Antibody substitutions at the surface of VorC

The antibody Fv covered a patch of ketoisovalerate oxidoreductase subunit VorC made up of a short helix bearing aromatic side chains, the cysteine-containing loops around it, and a strand leading into the charged C-terminal tail. All structures here were predicted, and every effect on binding is a computational judgement of the modelled interface, not a measurement.

Target: MSKSDKKEPYPVINILECKACGRCLLACPKGVLSMSEELNERGYHYVVYKGEGCSGCANCFYTCPEPLAIEIHIPLKEEKAE

Starting antibody: VH: QVQLQESGPGLVKPSETLSLTCTVSGGSISNDYYYWGWIRQPPGKGLEWIGSINHNGFTLYNPSLKSRVTISVDTSKNQFSLKMNSMTAADTAVYYCARVTVRLISIRNSRLRDWLDYWGQGTLVTVSS VL: QSALTQPPSVSGAPGQRVAISCTGSSANIGYYYAVHWYQQLPRTAPKLLIYGNSNRPSGVPDRFSGSQSGTSASLVITGLQPEDEADYFCQSYDKSSNRLVFGTGTKVTVL

The two are predicted to dock like this:
Amino acid sequence: MSKSDKKEPYPVINILECKACGRCLLACPKGVLSMSEELNERGYHYVVYKGEGCSGCANCFYTCPEPLAIEIHIPLKEEKAE
Amino acid sequence: QVQLQESGPGLVKPSETLSLTCTVSGGSISNDYYYWGWIRQPPGKGLEWIGSINHNGFTLYNPSLKSRVTISVDTSKNQFSLKMNSMTAADTAVYYCARVTVRLISIRNSRLRDWLDYWGQGTLVTVSS
Amino acid sequence: QSALTQPPSVSGAPGQRVAISCTGSSANIGYYYAVHWYQQLPRTAPKLLIYGNSNRPSGVPDRFSGSQSGTSASLVITGLQPEDEADYFCQSYDKSSNRLVFGTGTKVTVL
């Protein structure tokens, strides 16, 4: 319910799949990603979303070398603009 | 609705550079939910993705073509372009531009990414001396 | 895997059911990588037929249906019509090579 009610896109990070390469931070045109101060179970300072400001461009998904680490959730209403 | 139209020369000499432009109408190229792609189809054969670009200038290229392909975007003209160097007879094909939707939509258990919902009419490019 | 594998051709009489397979790998077909389908009539641009495994855009008849299981997908045409004679391509995203990949294409012939 609450996740499906979000009005803006957001990234979802699979913490255990992130290996802290930093490419997604560099690719994000909105600057809404940062590295965690904590380590995941594999010893990486995984990437985190700042909580707002994602535009849904998916640059972070495409640049990330880990196939399961990032996905982008986009509100359904945005797809019908055309 | 959204329409795409390829423009450029239909004949290119071997070793020269192909230059094509796609003009988008009925919608803005400056949209975070879309990439803009180039696809080609040799006569009687299948489809090959060349590359894509979004309005921020972030590009993806087919690794087999990357060394000789440049895709660019001009948001003020609502256009994107393809340059392909060192053309040979094997590059003779119909070249399409298309809109690539990069939305993730949770429809049941599917993850929806990277479908091409609007295509240009295509332009035949022949490489011949 | 630079392409998804499809049968080169299938055929059926009007009114019959035909199915077109699309075979890939875990890098390009599965839970995270949906399959899309395009119809290409002779000498025309491809047209989106099915997206996200099973969704029909507005204007696509319900005799076209799609499904996905494991690392394969299927397009089914029921009630085959003469105007369905065309080439059909599947397409997905391959994360391992970071590219859009098309199937090898299937010609549907209506007898």

Numbering is sequential along each chain. H: and L: mark the antibody's heavy and light chains, and unprefixed residues belong to VorC. Each variant was made from the parent, meaning the best design up to that point, and compared with it.

H:F58W + H:L60F, both in CDR-H2, weakened predicted binding. In the parent, H:Phe58 lay against Ala27, Asn59 and Tyr62, and H:Leu60 also leaned on Tyr62. The variant could not be placed reliably, so its contacts are unknown, but two larger side chains may have crowded the helix.

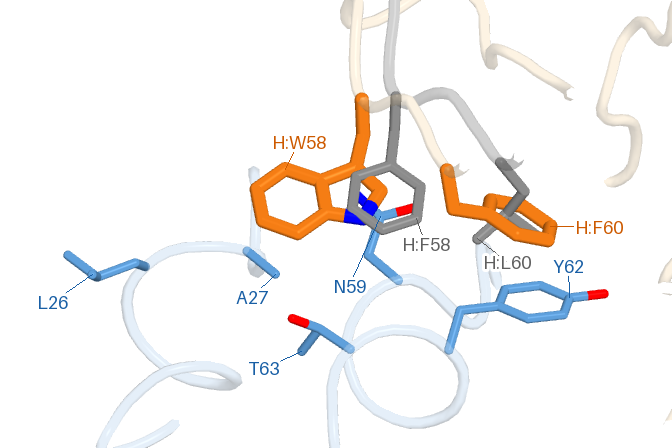
H:F58W + H:L60F near Ala27, Asn59 and Tyr62, with old side chains gray, new ones orange and target residues blue. Only one of the repeated predictions is pictured each time, with dashes for its possible hydrogen bonds; the text counts only contacts that most of the models share.

H:R103N + H:D114T in CDR-H3 left predicted binding about the same. H:Asn103 lost the arginine's contact with Ile74, while H:Thr114 kept the hydrogen bond to Tyr62, and H:Leu112 replaced H:Arg113 against Phe61. A hydroxyl could apparently stand in for the carboxylate at 114.

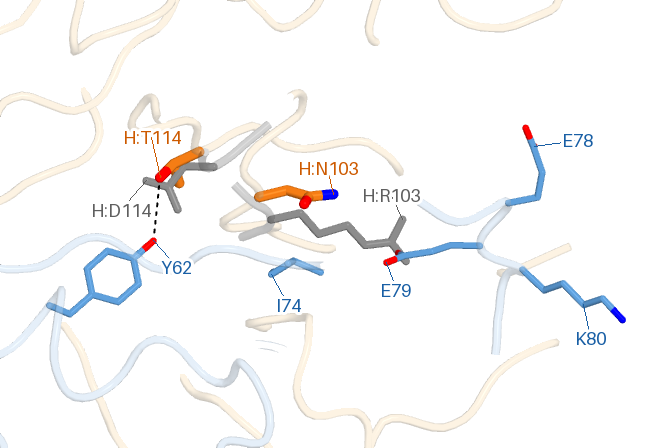
H:R103N + H:D114T with Tyr62, Ile74 and Glu78.

With L:N98Q in CDR-L3, the antibody was about as likely to bind, by the model. The longer amide kept the hydrogen bond to the Tyr62 backbone and also reached that of Cys64, but H:Tyr33 lost its bond to Glu78. Either amide seemed to suit this exposed backbone.

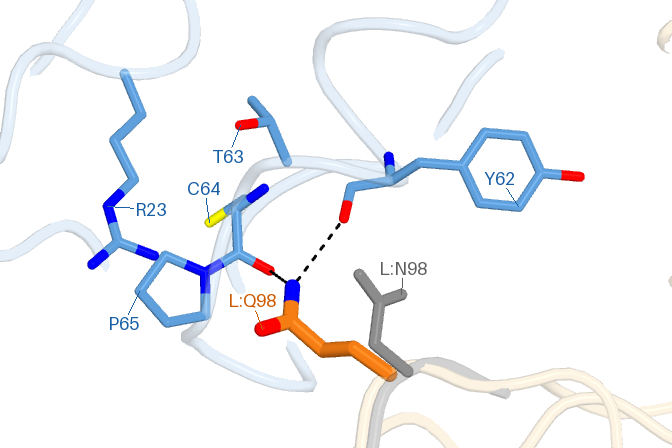
L:N98Q beside Tyr62, Thr63 and Cys64.

Predicted binding was far weaker for H:F58D + H:R111D, and no dependable binding geometry emerged. Aspartate at 58 put a charge where a ring had covered the helix, and aspartate at 111 replaced an arginine that had grazed the acidic Glu71. Lost nonpolar contact and charge repulsion are both plausible causes.

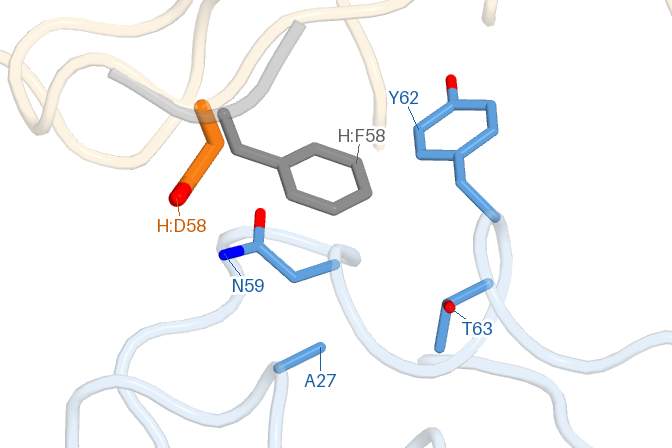
H:F58D, laid onto the earlier design's pose, with Ala27, Asn59, Tyr62 and Thr63.

H:Y34H + L:Y93F made no appreciable difference to predicted binding. Neither side chain at heavy position 34, in CDR-H1, engaged the target consistently. In CDR-L3, L:Phe93 met Phe61 and Tyr62 as the tyrosine had, suggesting that the hydroxyl was dispensable.

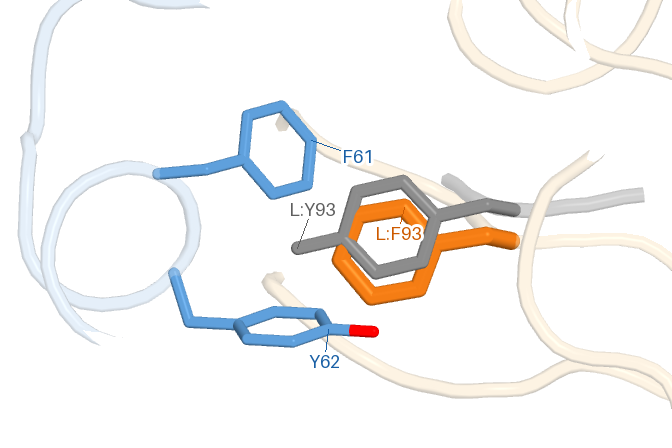
L:Y93F next to Phe61 and Tyr62.

H:Y35F + H:R113E was, by the model, neither more nor less likely to bind. H:Phe35 in CDR-H1 stayed against Tyr62 but lacked the hydroxyl that had bonded to Asn59, and H:Glu113 gave up the arginine's contact with Phe61. CDR-H3 may have compensated, since H:Leu112 took over at Phe61 and H:Ser110 hydrogen-bonded to Glu71.

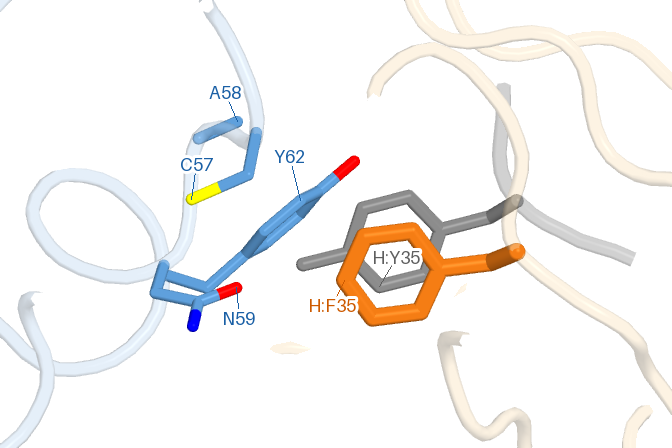
H:Y35F with Cys57, Asn59 and Tyr62.

H:L104S + H:I105D in CDR-H3 strengthened predicted binding and became the parent. H:Leu104 had rested on Ile72 and His73, whereas the serine only brushed Ile74. H:Ile105 had skimmed Leu76 and Glu79, and the aspartate now lay against Lys77, a natural partner for an acid. Nearby, H:Arg103 gained a hydrogen bond to the Ser55 backbone and H:Ser110 met His73. Polar residues seemed to fit better beside the charged tail, though the two substitutions cannot be credited separately.

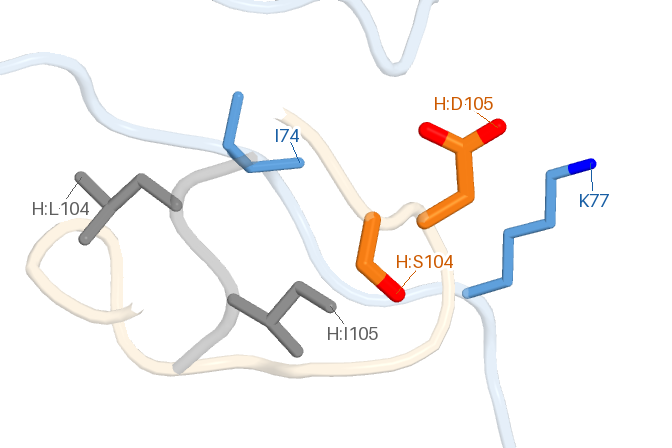
H:L104S + H:I105D near Ile74 and Lys77, with the old binder laid onto the new pose.

H:I107A + L:K95V made the antibody less likely to bind, by the model. H:Ala107 settled against Leu76, which the isoleucine had hardly reached. In CDR-L3, L:Lys95 had hydrogen-bonded to the backbone of Phe61, Tyr62 and Cys64 while lying along Phe61 and Pro67, and valine retained only the Pro67 contact. Carbonyls at the end of a helix favor a positively charged donor, so losing the lysine is the likelier explanation.

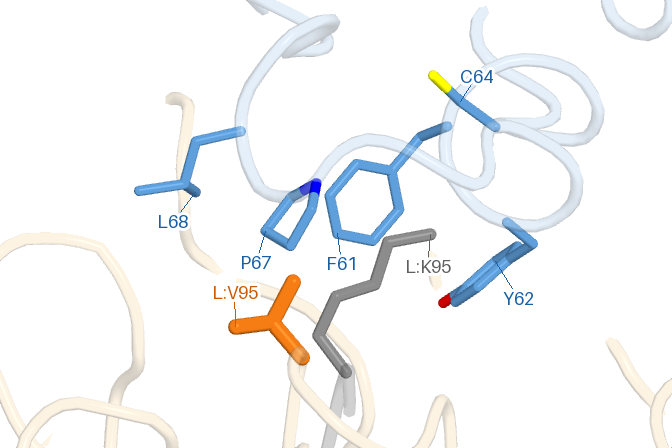
L:K95V with Phe61, Tyr62, Cys64 and Pro67.

For H:F58I + L:Y32L, predicted binding was weaker. L:Leu32 in CDR-L1 preserved the tyrosine's contacts with Leu68 and Glu71. H:Ile58, however, touched only Asn59, where phenylalanine had also spanned Ala27, Tyr62 and Thr63. A branched aliphatic group probably could not cover the same area as the flat ring.

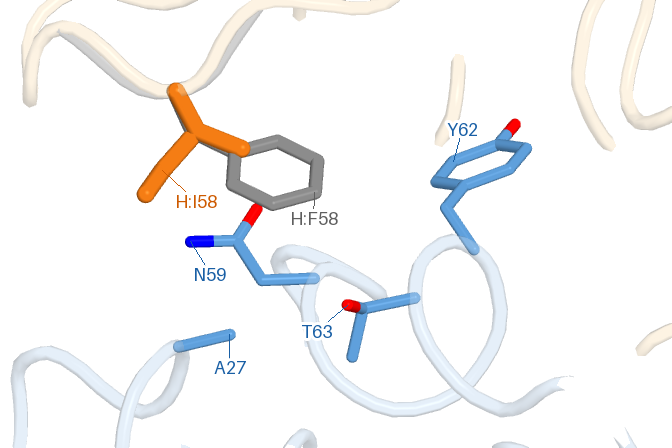
H:F58I with Ala27, Asn59, Tyr62 and Thr63.

H:F58H + H:S104G was much less likely to bind, by the model. The smaller, more polar histidine ring likewise held only Asn59. H:Gly104 stayed at the fringe of Ile74, but its neighbor H:Arg103 lost both Pro9 and the bond to Ser55. Poorer coverage of the helix and a floppier CDR-H3 may each have contributed.

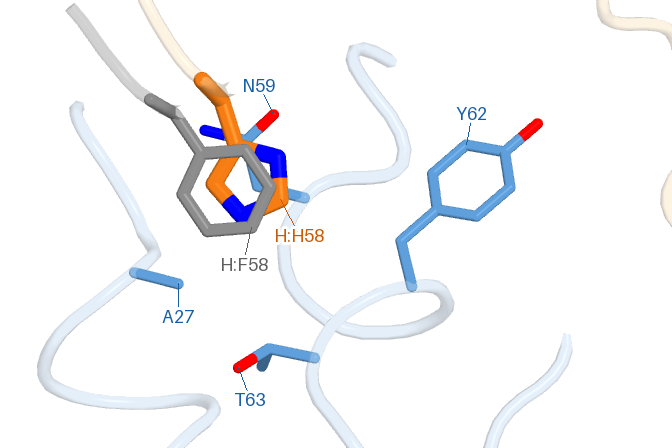
H:F58H beside Ala27, Asn59, Tyr62 and Thr63.

H:S104P + L:Y93F left predicted binding essentially unchanged. Proline, like serine, only grazed Ile74, and L:Phe93 again kept Phe61 and Tyr62. H:Tyr35 picked up a hydrogen bond to the Cys57 backbone with no evident benefit, and the parent was retained.

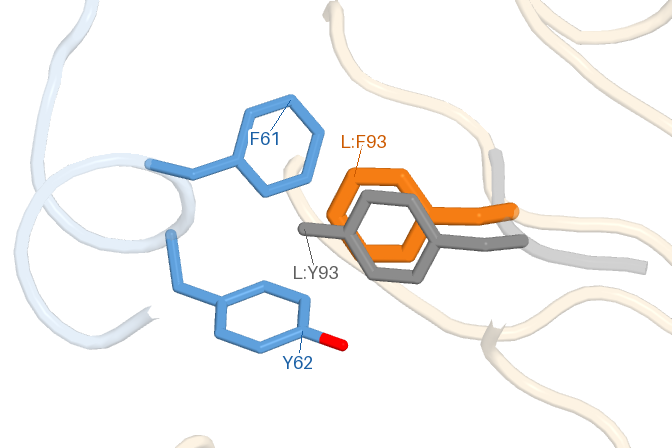
L:Y93F with Phe61 and Tyr62.

H:D32Q + L:Y33W gave much weaker predicted binding. H:Asp32 in CDR-H1 had sat against Ser55 and hydrogen-bonded to it, whereas glutamine lost the bond and made only glancing contact with Ser55 and Cys57. In CDR-L1, L:Trp33 reached Phe61, where tyrosine had merely brushed Pro67. The short carboxylate may have been an anchor, although the bulky tryptophan could also have been unwelcome.

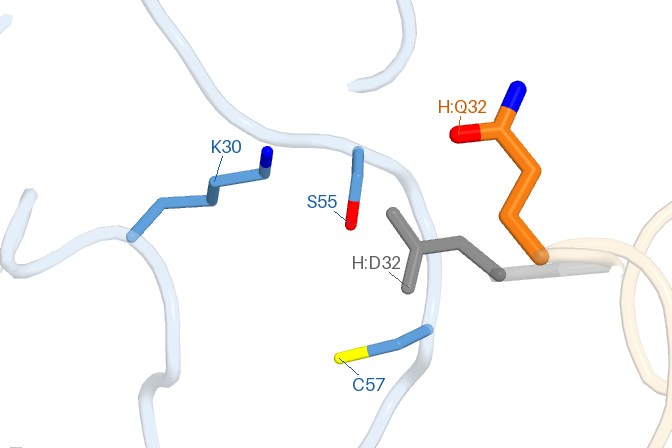
H:D32Q near Lys30, Ser55 and Cys57.

H:N56Y in CDR-H2 made the antibody more likely to bind, by the model, and was carried forward. Both side chains lay on Pro29, but an aromatic ring offers a proline a broader face than an amide does, which plausibly explains the gain. The H:Tyr35 bond to the Cys57 backbone also appeared, though it had been seen before without an improvement.

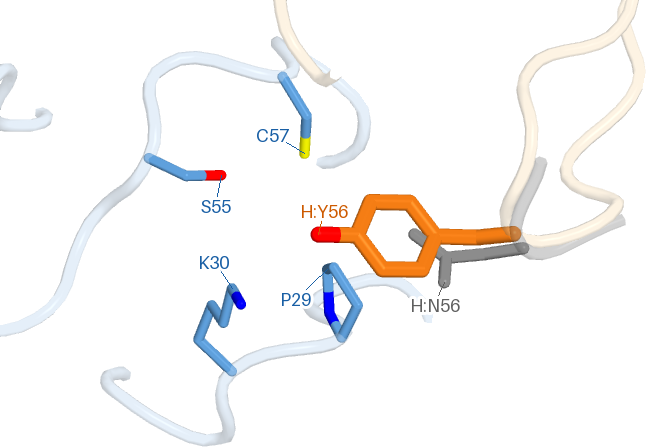
H:N56Y with Pro29, Lys30, Ser55 and Cys57.

With H:D32F + H:D105L, predicted binding was far weaker. H:Phe32 still touched Ser55 but could not hydrogen-bond to it. H:Leu105 lay against Lys77 and Ala81, but the salt bridge that the aspartate made with Lys77 in this parent was gone. Nonpolar contact apparently did not make up for the lost polar pairings.

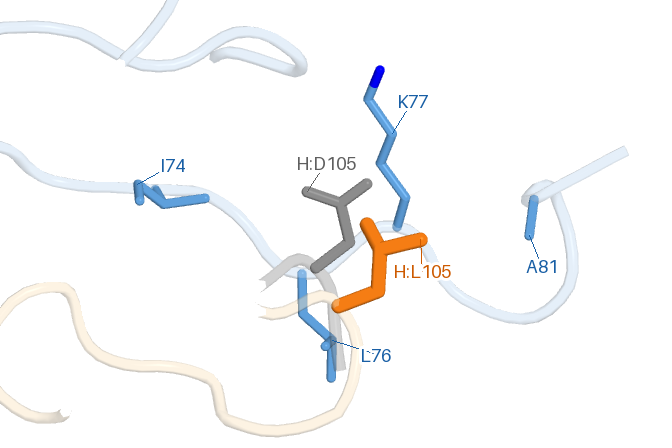
H:D105L with Leu76, Lys77 and Ala81.

Predicted binding was stronger for H:V102L + L:Y93F, and both substitutions were kept. In CDR-H3, H:Val102 had touched Tyr62, and the longer leucine met Ile74 instead. H:Tyr33 also closed on Ile74, while H:Arg103 traded Pro9 and Ser55 for Lys77. L:Phe93 kept the tyrosine's contacts, as in the earlier neutral variants, so better burial of Ile74 is a reasonable inference, though leucine was never tested alone.

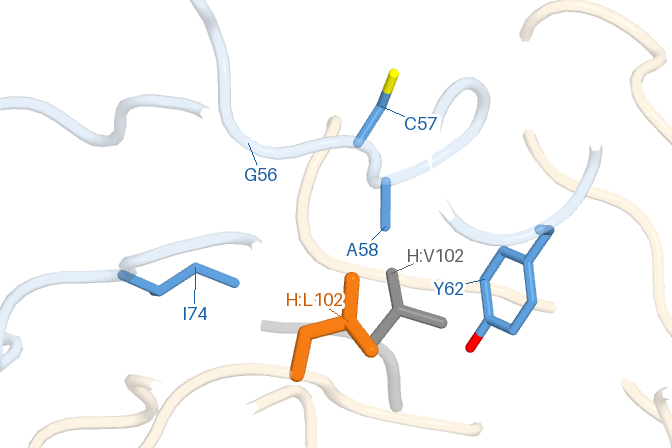
H:V102L with Cys57, Tyr62 and Ile74.

That variant was the best overall. It carried H:N56Y + H:V102L + H:L104S + H:D105 in place of isoleucine + L:Y93F, and its predicted binding was far stronger than that of the starting antibody, with a confidently modelled interface.

Final antibody: VH: QVQLQESGPGLVKPSETLSLTCTVSGGSISNDYYYWGWIRQPPGKGLEWIGSINHYGFTLYNPSLKSRVTISVDTSKNQFSLKMNSMTAADTAVYYCARVTLRSDSIRNSRLRDWLDYWGQGTLVTVSS VL: QSALTQPPSVSGAPGQRVAISCTGSSANIGYYYAVHWYQQLPRTAPKLLIYGNSNRPSGVPDRFSGSQSGTSASLVITGLQPEDEADYFCQSFDKSSNRLVFGTGTKVTVL

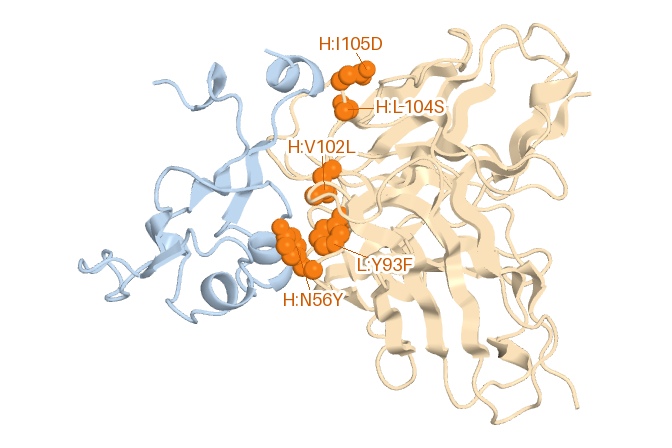
The final complex, with VorC pale blue, the antibody pale orange and side chains that differ from the start as orange spheres.

The predictions favor a binder that surrounds Phe61 and Tyr62 with aromatic and nonpolar side chains: phenylalanine at H:58, either ring at H:35 and L:93, and leucines at H:60 and H:112. Pro29 appears to prefer tyrosine at H:56, and Ile74 suits leucine at H:102. Around this core, the model favors specific polar partners: aspartate at H:32 for Ser55, aspartate at H:105 for Lys77, arginine at H:111 for a salt bridge with Glu71, and lysine at L:95 with an amide at L:98 for the backbone at the end of the helix. Serine or proline served at H:104. The changes to avoid are replacing H:Phe58, whether with larger, smaller or charged residues, and removing H:Asp32, L:Lys95 or H:Asp105, bearing in mind that each of those changes was tested alongside another substitution.